# Fitting a nanobody to a Roadblock/LC7 domain

An arginine sits in a short loop between a helix and a strand, placing a long, positively charged side chain between two very different surfaces. The helix offers leucines and alanines to pack against, while the strand offers backbone groups for hydrogen bonding. This site belongs to the target, a Roadblock/LC7 domain-containing protein from Thermotogae.

Target sequence: MENLARKIRELGETCGMVFRVVDKNGKSFEEGYDLEEIPPLVIALSKATGSRSSTLRGGVPLTAVYLDGMRNECYLIVVGEFREDNAFRLLKHIAESFEVRL

The binder was a nanobody, which began as: QLQLVESGGGLVQAGGSLRLSCTASGSADHMGWFRQGPGKEREFVAVINVETGRTYYVDSVKGRFTISRDNAKNTLYLQMNSLKSEDTAVYYCAASTYADEITFDYWGKGTRVTVSS

Modelled complex:
Amino acid sequence: MENLARKIRELGETCGMVFRVVDKNGKSFEEGYDLEEIPPLVIALSKATGSRSSTLRGGVPLTAVYLDGMRNECYLIVVGEFREDNAFRLLKHIAESFEVRL
Amino acid sequence: QLQLVESGGGLVQAGGSLRLSCTASGSADHMGWFRQGPGKEREFVAVINVETGRTYYVDSVKGRFTISRDNAKNTLYLQMNSLKSEDTAVYYCAASTYADEITFDYWGKGTRVTVSS
Repeated sequence: MENLARKIRELGETCGMVFRVVDKNGKSFEEGYDLEEIPPLVIALSKATGSRSSTLRGGVPLTAVYLDGMRNECYLIVVGEFREDNAFRLLKHIAESFEVRL
Repeated sequence: QLQLVESGGGLVQAGGSLRLSCTASGSADHMGWFRQGPGKEREFVAVINVETGRTYYVDSVKGRFTISRDNAKNTLYLQMNSLKSEDTAVYYCAASTYADEITFDYWGKGTRVTVSS
């Protein structure tokens, strides 16, 4: 999980975006990269419904996506304006590809 | 502007039952019940997909609470059975109107449920 979380975070930096892979408590699997104040509500909703769930965090959009089928319960977090459906689908596919082989 | 009006809250003894209602002024893609207990963050309780009728529950209420909807009356219900003191909260009706993501942008004012032991 730590290797996946690092790669996704680094991908975000390449794109000028804030990406994280977190557990159900909003804690990053990569040590030292926890975001403050991830709302538990969007994490719970993304798992329950299987849809991406969004809210504002200090006036900035925060989106959670449950990564179904992974070995560990984990969530993709995106902070900022990132509203392209195709971009979300691609990012989810990339994250799942790192774990599906195992 | 989608408007949501809750009713049915009150005082009930542990083990009792209560039914909450929410009347909506318009259409939604998903509707749900949320709650905020004393000193706690707001949490999801139950959500329904309006079109398909598919339902989702937080684990702590599974088997005790039932979300349902009367499409003809545009009314959402929450049947709460086997109530526990930890169910004490303000309950909110909420709606999400987007097809491709779930974002609850429309909220009722809430109805208070107090479960006495």

Residues are numbered sequentially along each chain, without an antibody numbering scheme. Every structure and every effect on binding described here came from computation, with no experiment behind it.

In the starting model, the binder's Phe34, Glu41, Phe44 and Tyr56 lay against the target helix, from Pro40 to Thr49. The binder's CDR3 loop, through residues 100 to 104, reached that helix, the target's Arg52 and the strand beyond it, as well as Arg83 and Asp85. A script made each mutant from the best design so far, called the baseline.

## 1. Ile102Pro

Ile102Pro was classed as reducing predicted affinity. The binder's Ile102 had rested against target Thr49 and Ser51 while its backbone hydrogen-bonded to Arg52, Ser53 and Ser54. With proline, the binder could not be placed reliably. Proline has no backbone NH to donate and restricts the shape of a loop, either of which could have disrupted this pairing.

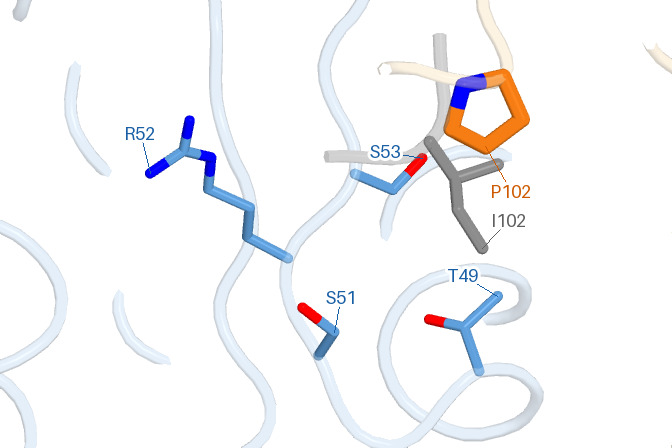
Ile102Pro, with the old side chain in gray, the new one in orange, and target Thr49, Ser51, Arg52 and Ser53 in blue. These views use one predicted model apiece and draw its polar contacts as dashes; the text follows the consensus of the predictions, so the two can differ.

## 2. Ile102Asp, Thr103Gln and Phe104Tyr

For predicted binding, the combination of Ile102Asp, Thr103Gln and Phe104Tyr was harmful. Alongside Ile102, the binder's Thr103 had touched target Ser54, and its Phe104 had met target Leu45. The mutant gave no trustworthy complex. Putting a charge and a hydroxyl on formerly nonpolar side chains may have made them costly to bury, though no single substitution can be blamed.

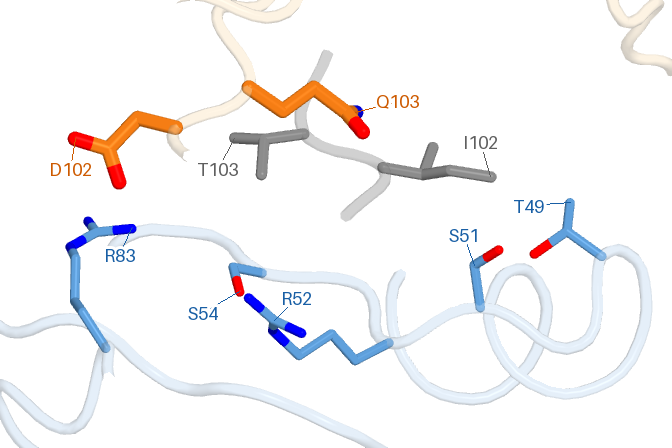
Ile102Asp and Thr103Gln, overlaid on the baseline pose near target Thr49, Ser51, Arg52, Ser54 and Arg83.

## 3. Ile102Thr

Ile102Thr was predicted to leave the binder less potent than the baseline. Threonine keeps isoleucine's branched shape near the backbone but is shorter and more polar, and the binding geometry became uncertain. The spot beside target Thr49 and Ser51 probably needed more nonpolar surface than threonine could supply.

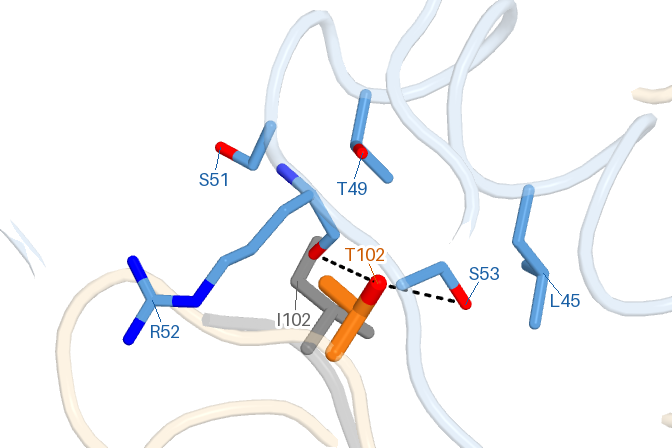
Ile102Thr beside target Leu45, Thr49, Ser51, Arg52 and Ser53.

## 4. Tyr56Phe

Tyr56Phe was a probable impairment to modelled binding. The binder's Tyr56 had lain across Ala48 and Thr49 of the target helix, and removing just its hydroxyl left no dependable docking arrangement. That hydroxyl had shown no hydrogen bond to the target, so the contacts did not explain the sensitivity. The starting design remained the baseline.

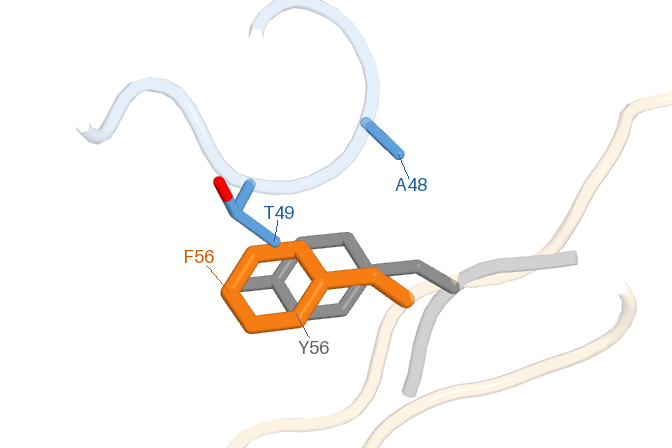
Tyr56Phe next to target Ala48 and Thr49.

## 5. Asp100Asn, Phe104Leu and Asp105Glu

Following Asp100Asn, Phe104Leu and Asp105Glu, predicted affinity increased greatly, and this mutant became the baseline. The binder's Asp100 had hydrogen-bonded to target Arg52 but also sat against Asp85, bringing negative charges together. Neutral Asn100 only grazed those target residues, presumably easing the repulsion.

Leu104 kept the contact that phenylalanine had made with target Leu45 and added backbone hydrogen bonds to Ser54 and Thr55. A smaller side chain may have let the loop settle against the strand. Position 105 made no lasting target contact before or after.

Elsewhere, binder Arg42, Val47 and Tyr98 gained contacts with target Leu41, Leu45 and Arg83, respectively, while Ile102 lost its hydrogen bond to target Ser53. Because the substitutions arrived together, the gain belongs to the set.

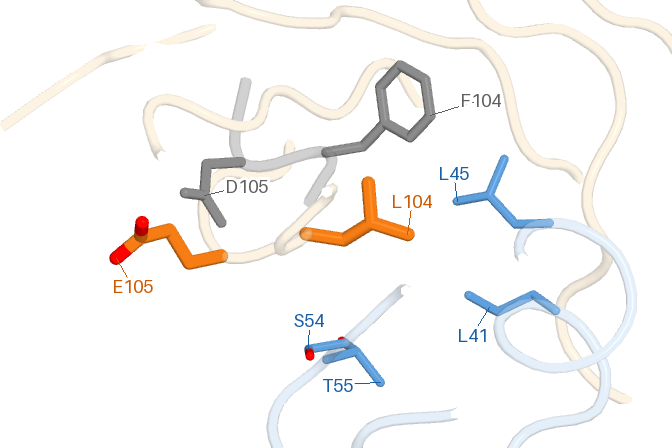
Phe104Leu and Asp105Glu, shown with target Leu41, Leu45, Ser54 and Thr55.

## 6. Ile102Leu

Ile102Leu produced much weaker predicted binding. In the new baseline, Ile102 touched target Leu45, Thr49 and Ser51 and paired its backbone with Arg52 and Ser54. The leucine mutant had no well-defined position on the target. Leucine has the same atoms as isoleucine but branches one carbon farther out, which suggests that shape mattered here as well as hydrophobicity.

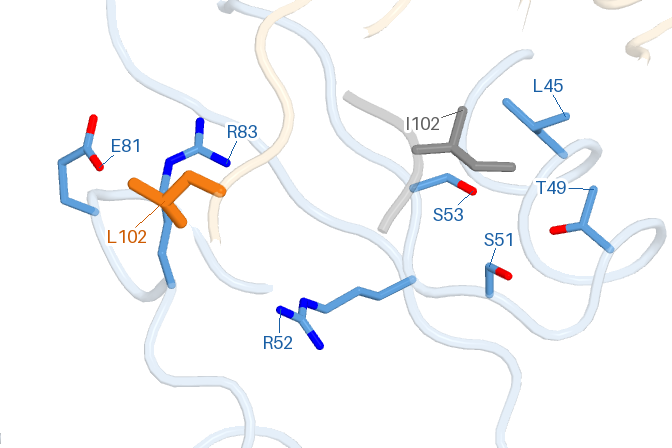
Ile102Leu, overlaid on the baseline pose among target residues including Leu45, Thr49, Ser51 and Arg52.

## 7. Tyr56Asn

Tyr56Asn came out as strongly affinity-reducing in the prediction. Asparagine still reached target Ala48 and Thr49, but binder Arg42, Val47 and Thr103 lost their packing against target Leu41, Leu45 and Ser54, respectively. The larger tyrosine may have helped seat the binder so that those other contacts could form.

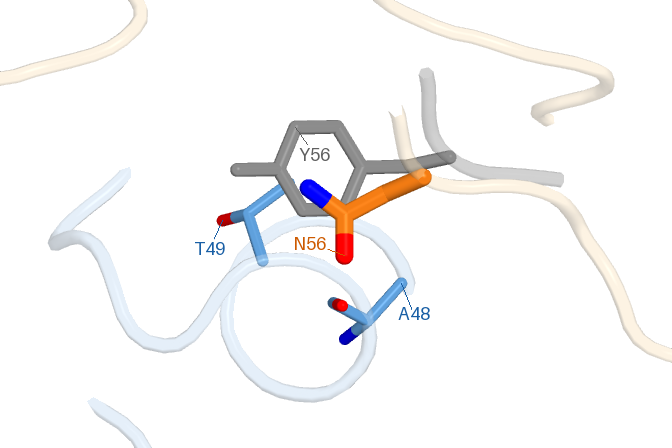
Tyr56Asn beside target Ala48 and Thr49.

## 8. Tyr56Leu

For computed binding, Tyr56Leu was very harmful. Where tyrosine had covered target Ala48 and Thr49, leucine yielded no credible bound arrangement. A nonpolar side chain alone was apparently a poor replacement for a flat ring with a polar tip.

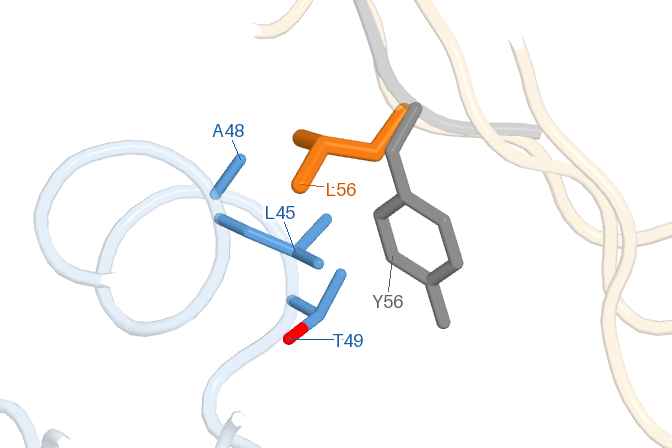
Tyr56Leu, superimposed on the baseline pose near target Leu45, Ala48 and Thr49.

## 9. Tyr56Met, Tyr98Phe and Leu104Ile

Together, Tyr56Met, Tyr98Phe and Leu104Ile were predicted to render the binder far less potent. They altered Tyr56 on the target helix, Tyr98 against target Arg83, and Leu104 between target Leu45 and the strand. No reliable complex emerged, and the separate effects could not be untangled, although position 56 had already proved sensitive on its own.

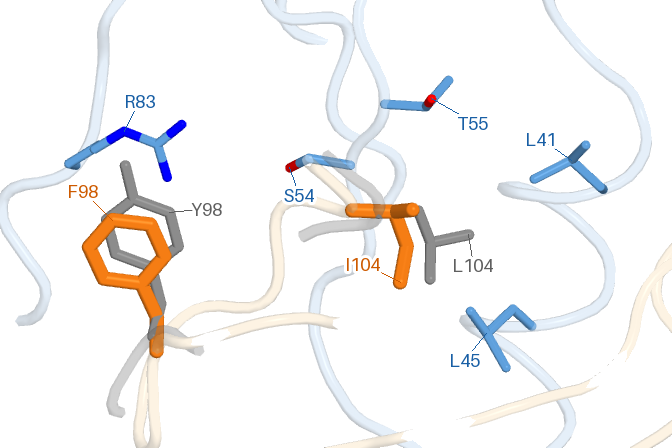
Leu104Ile and Tyr98Phe, overlaid on the baseline pose with target Leu41, Leu45, Ser54, Thr55 and Arg83.

## 10. Thr103Leu

Thr103Leu was a probable improvement in modelled binding and was carried forward. The binder's threonine had touched target Ser54 and hydrogen-bonded to Arg83. Leucine gave up that bond and stretched along the target strand, over Ser54, Thr55 and Leu56. The broader packing seems to have outweighed the loss, which is plausible because surface hydrogen bonds must compete with water.

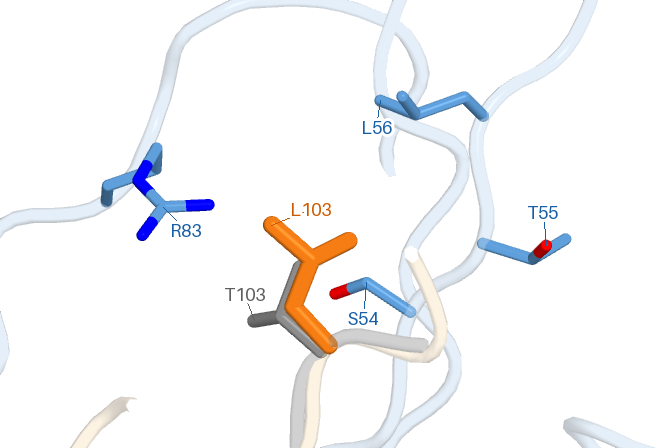
Thr103Leu alongside target Ser54, Thr55, Leu56 and Arg83.

## 11. Leu104Gln

After Leu104Gln, predicted affinity fell sharply from the baseline. The binder's Leu104 had combined packing against target Leu45 with backbone bonds to Ser54 and Thr55, and the mutant could not be docked with confidence. Glutamine has the same backbone groups, so the likely problem was its polar amide facing a nonpolar patch of helix.

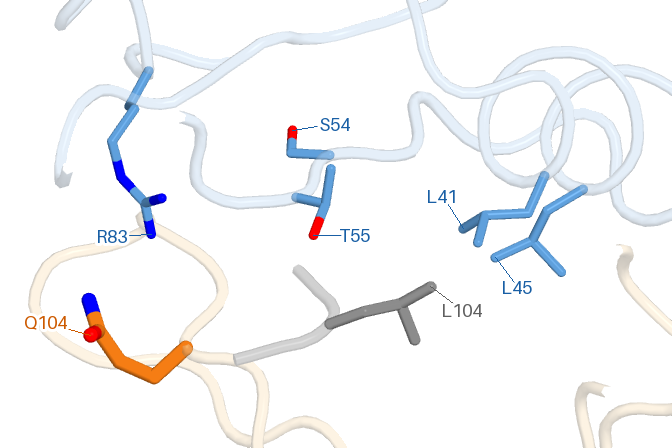
Leu104Gln, superimposed on the baseline pose near target Leu41, Leu45, Ser54, Thr55 and Arg83.

## 12. Val50Trp

Val50Trp left predicted binding essentially unaltered and was not kept. Neither valine nor the much larger tryptophan made a persistent contact with the target. The extra bulk presumably had little effect because it lay outside the interface.

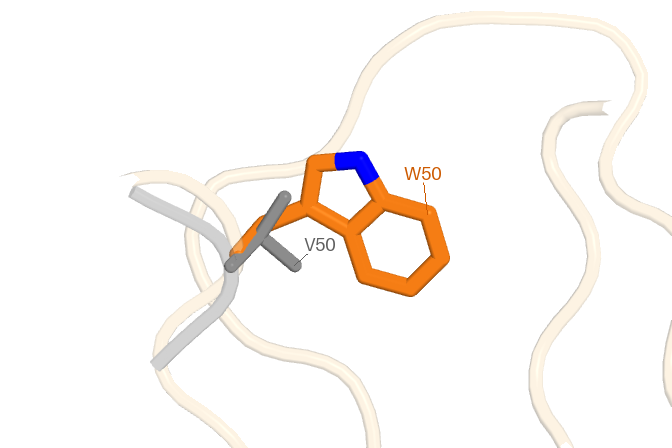
Val50Trp on the binder, with no target residue near enough to be drawn.

## 13. Val47Ile

Val47Ile was classed as roughly neutral for predicted affinity, so the baseline kept valine. Both side chains leaned on target Leu45. There seemed to be room for the extra carbon, but it reached no new partner.

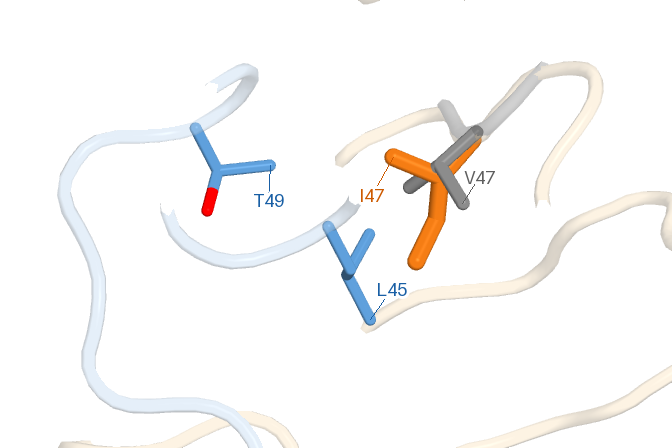
Val47Ile near target Leu45 and Thr49.

## 14. Tyr56Phe on the updated baseline

Tyr56Phe, now combined with the revised CDR3, was very harmful to predicted binding. Phenylalanine still lay against target Ala48 and Thr49, and the changes appeared farther away. Binder Phe44 lost target Leu41 and binder Leu103 lost target Leu56, while Asn100 gained packing and a hydrogen bond with target Asp85. Removing the hydroxyl may have shifted how the binder sat, though the local contacts did not show why.

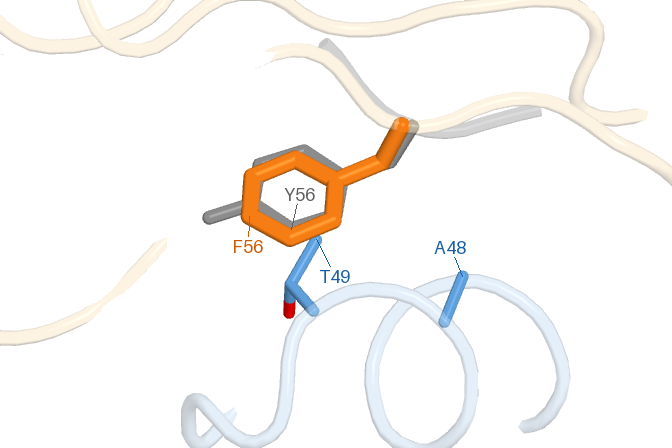
Tyr56Phe shown with target Ala48 and Thr49.

## 15. Glu101Ala

With Glu101Ala, predicted affinity increased, and the mutant became the baseline. The binder's glutamate had formed salt bridges with target Arg52 and Arg83. Alanine lost these, stayed against Arg52 and picked up target Phe82. Binder Tyr98 and Leu103 also reached Phe82, and Ile102 gained packing with target Ser53, although Leu103 let go of target Leu56.

Salt bridges look valuable, but charged groups pay to shed their water. A small, neutral side chain probably avoided that cost and allowed its neighbors to close around the target's Phe82 ring.

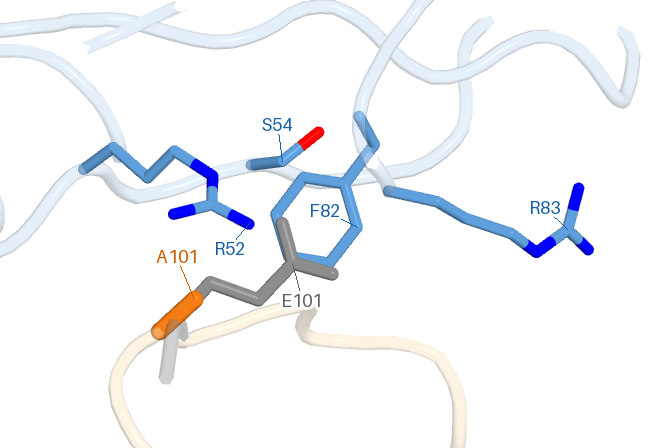
Glu101Ala among target Arg52, Ser54, Phe82 and Arg83.

## 16. Ala101Glu, Leu103Ile and Leu104Ile

Ala101Glu, Leu103Ile and Leu104Ile together produced much weaker computed binding. The baseline residues had engaged target Leu45, Arg52, Phe82 and the strand, whereas the mutant's placement was unresolved. Restoring glutamate reversed the previous gain, and isoleucines branching close to the backbone may have hindered strand pairing. Neither isoleucine was tested alone, so their roles remained uncertain.

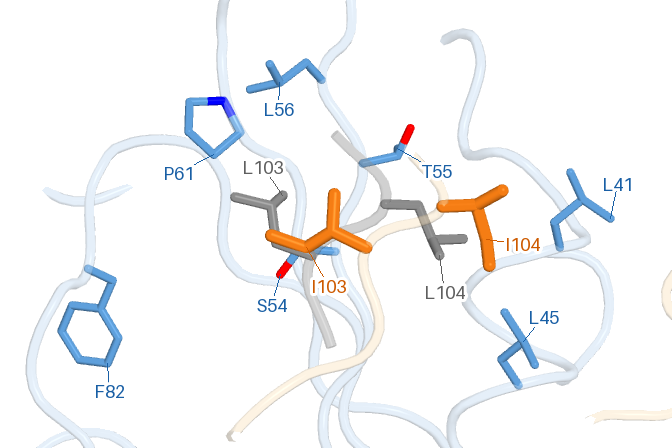
Leu104Ile and Leu103Ile with target residues including Leu45, Ser54, Thr55, Leu56 and Phe82.

## 17. Ala101Asp

Ala101Asp was predicted to make the binder far less potent, and alanine stayed. Aspartate touched target Arg52 without forming a salt bridge. Binder residues 98, 101 and 103 all lost contact with target Phe82, and Ile102 lost its packing against target Ser53. As with glutamate, an acidic side chain here seemed to prevent the cluster around Phe82 from forming.

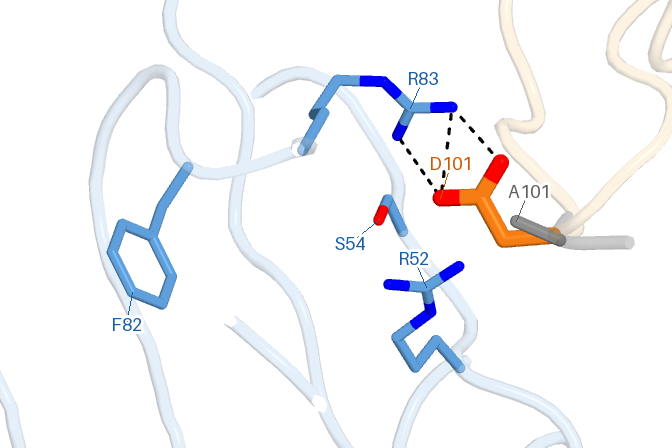
Ala101Asp beside target Arg52, Ser54, Phe82 and Arg83.

## The final design

The best design was mutant 15, which carried Asp100Asn, Glu101Ala, Thr103Leu, Phe104Leu and Asp105Glu. Its predicted binding was far better than that of the starting nanobody, and its interface was modelled with moderate confidence.

Final sequence: QLQLVESGGGLVQAGGSLRLSCTASGSADHMGWFRQGPGKEREFVAVINVETGRTYYVDSVKGRFTISRDNAKNTLYLQMNSLKSEDTAVYYCAASTYANAILLEYWGKGTRVTVSS

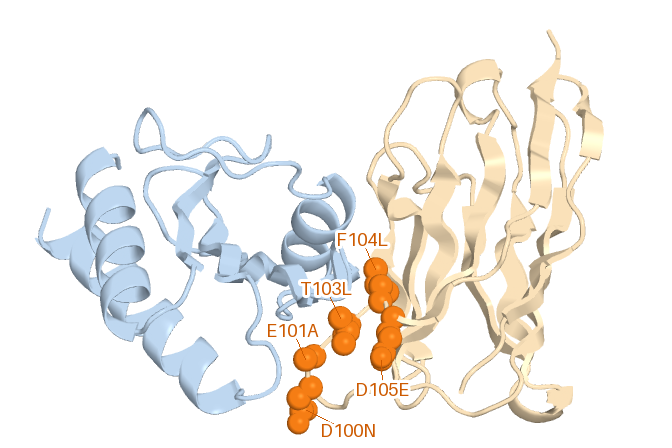
The final complex, with the target in pale blue, the binder in pale orange and the side chains that differ from the start as orange spheres.

## What this target wants from a binder

The predictions favored a nonpolar stretch of CDR3, from 101 to 104, with its backbone hydrogen-bonded to target Arg52, Ser54 and Thr55. Binder position 101 did best with small, neutral alanine beside target Arg52 and Phe82. Position 102 preferred isoleucine, against target Leu45, Thr49, Ser51 and Ser53, to every alternative tried, even leucine. Leucine suited 103, where it spanned the strand and Phe82. It also fitted 104, against target Leu45, although its advantage over phenylalanine was never isolated.

Against the target helix, the models favored keeping the binder's Tyr56, with both ring and hydroxyl, over Ala48 and Thr49. Binder Phe34, Glu41, Arg42 and Phe44 also covered that helix but were never varied, and position 47 accepted valine or isoleucine.

The predictions argued against acidic residues at 101, proline or polar side chains at 102, glutamine at 104, and every replacement tried at 56. A negative charge at 100, close to target Asp85, may also be worth avoiding. Despite the arginines at this site, the favored binder relied on backbone pairing and closely fitted nonpolar side chains.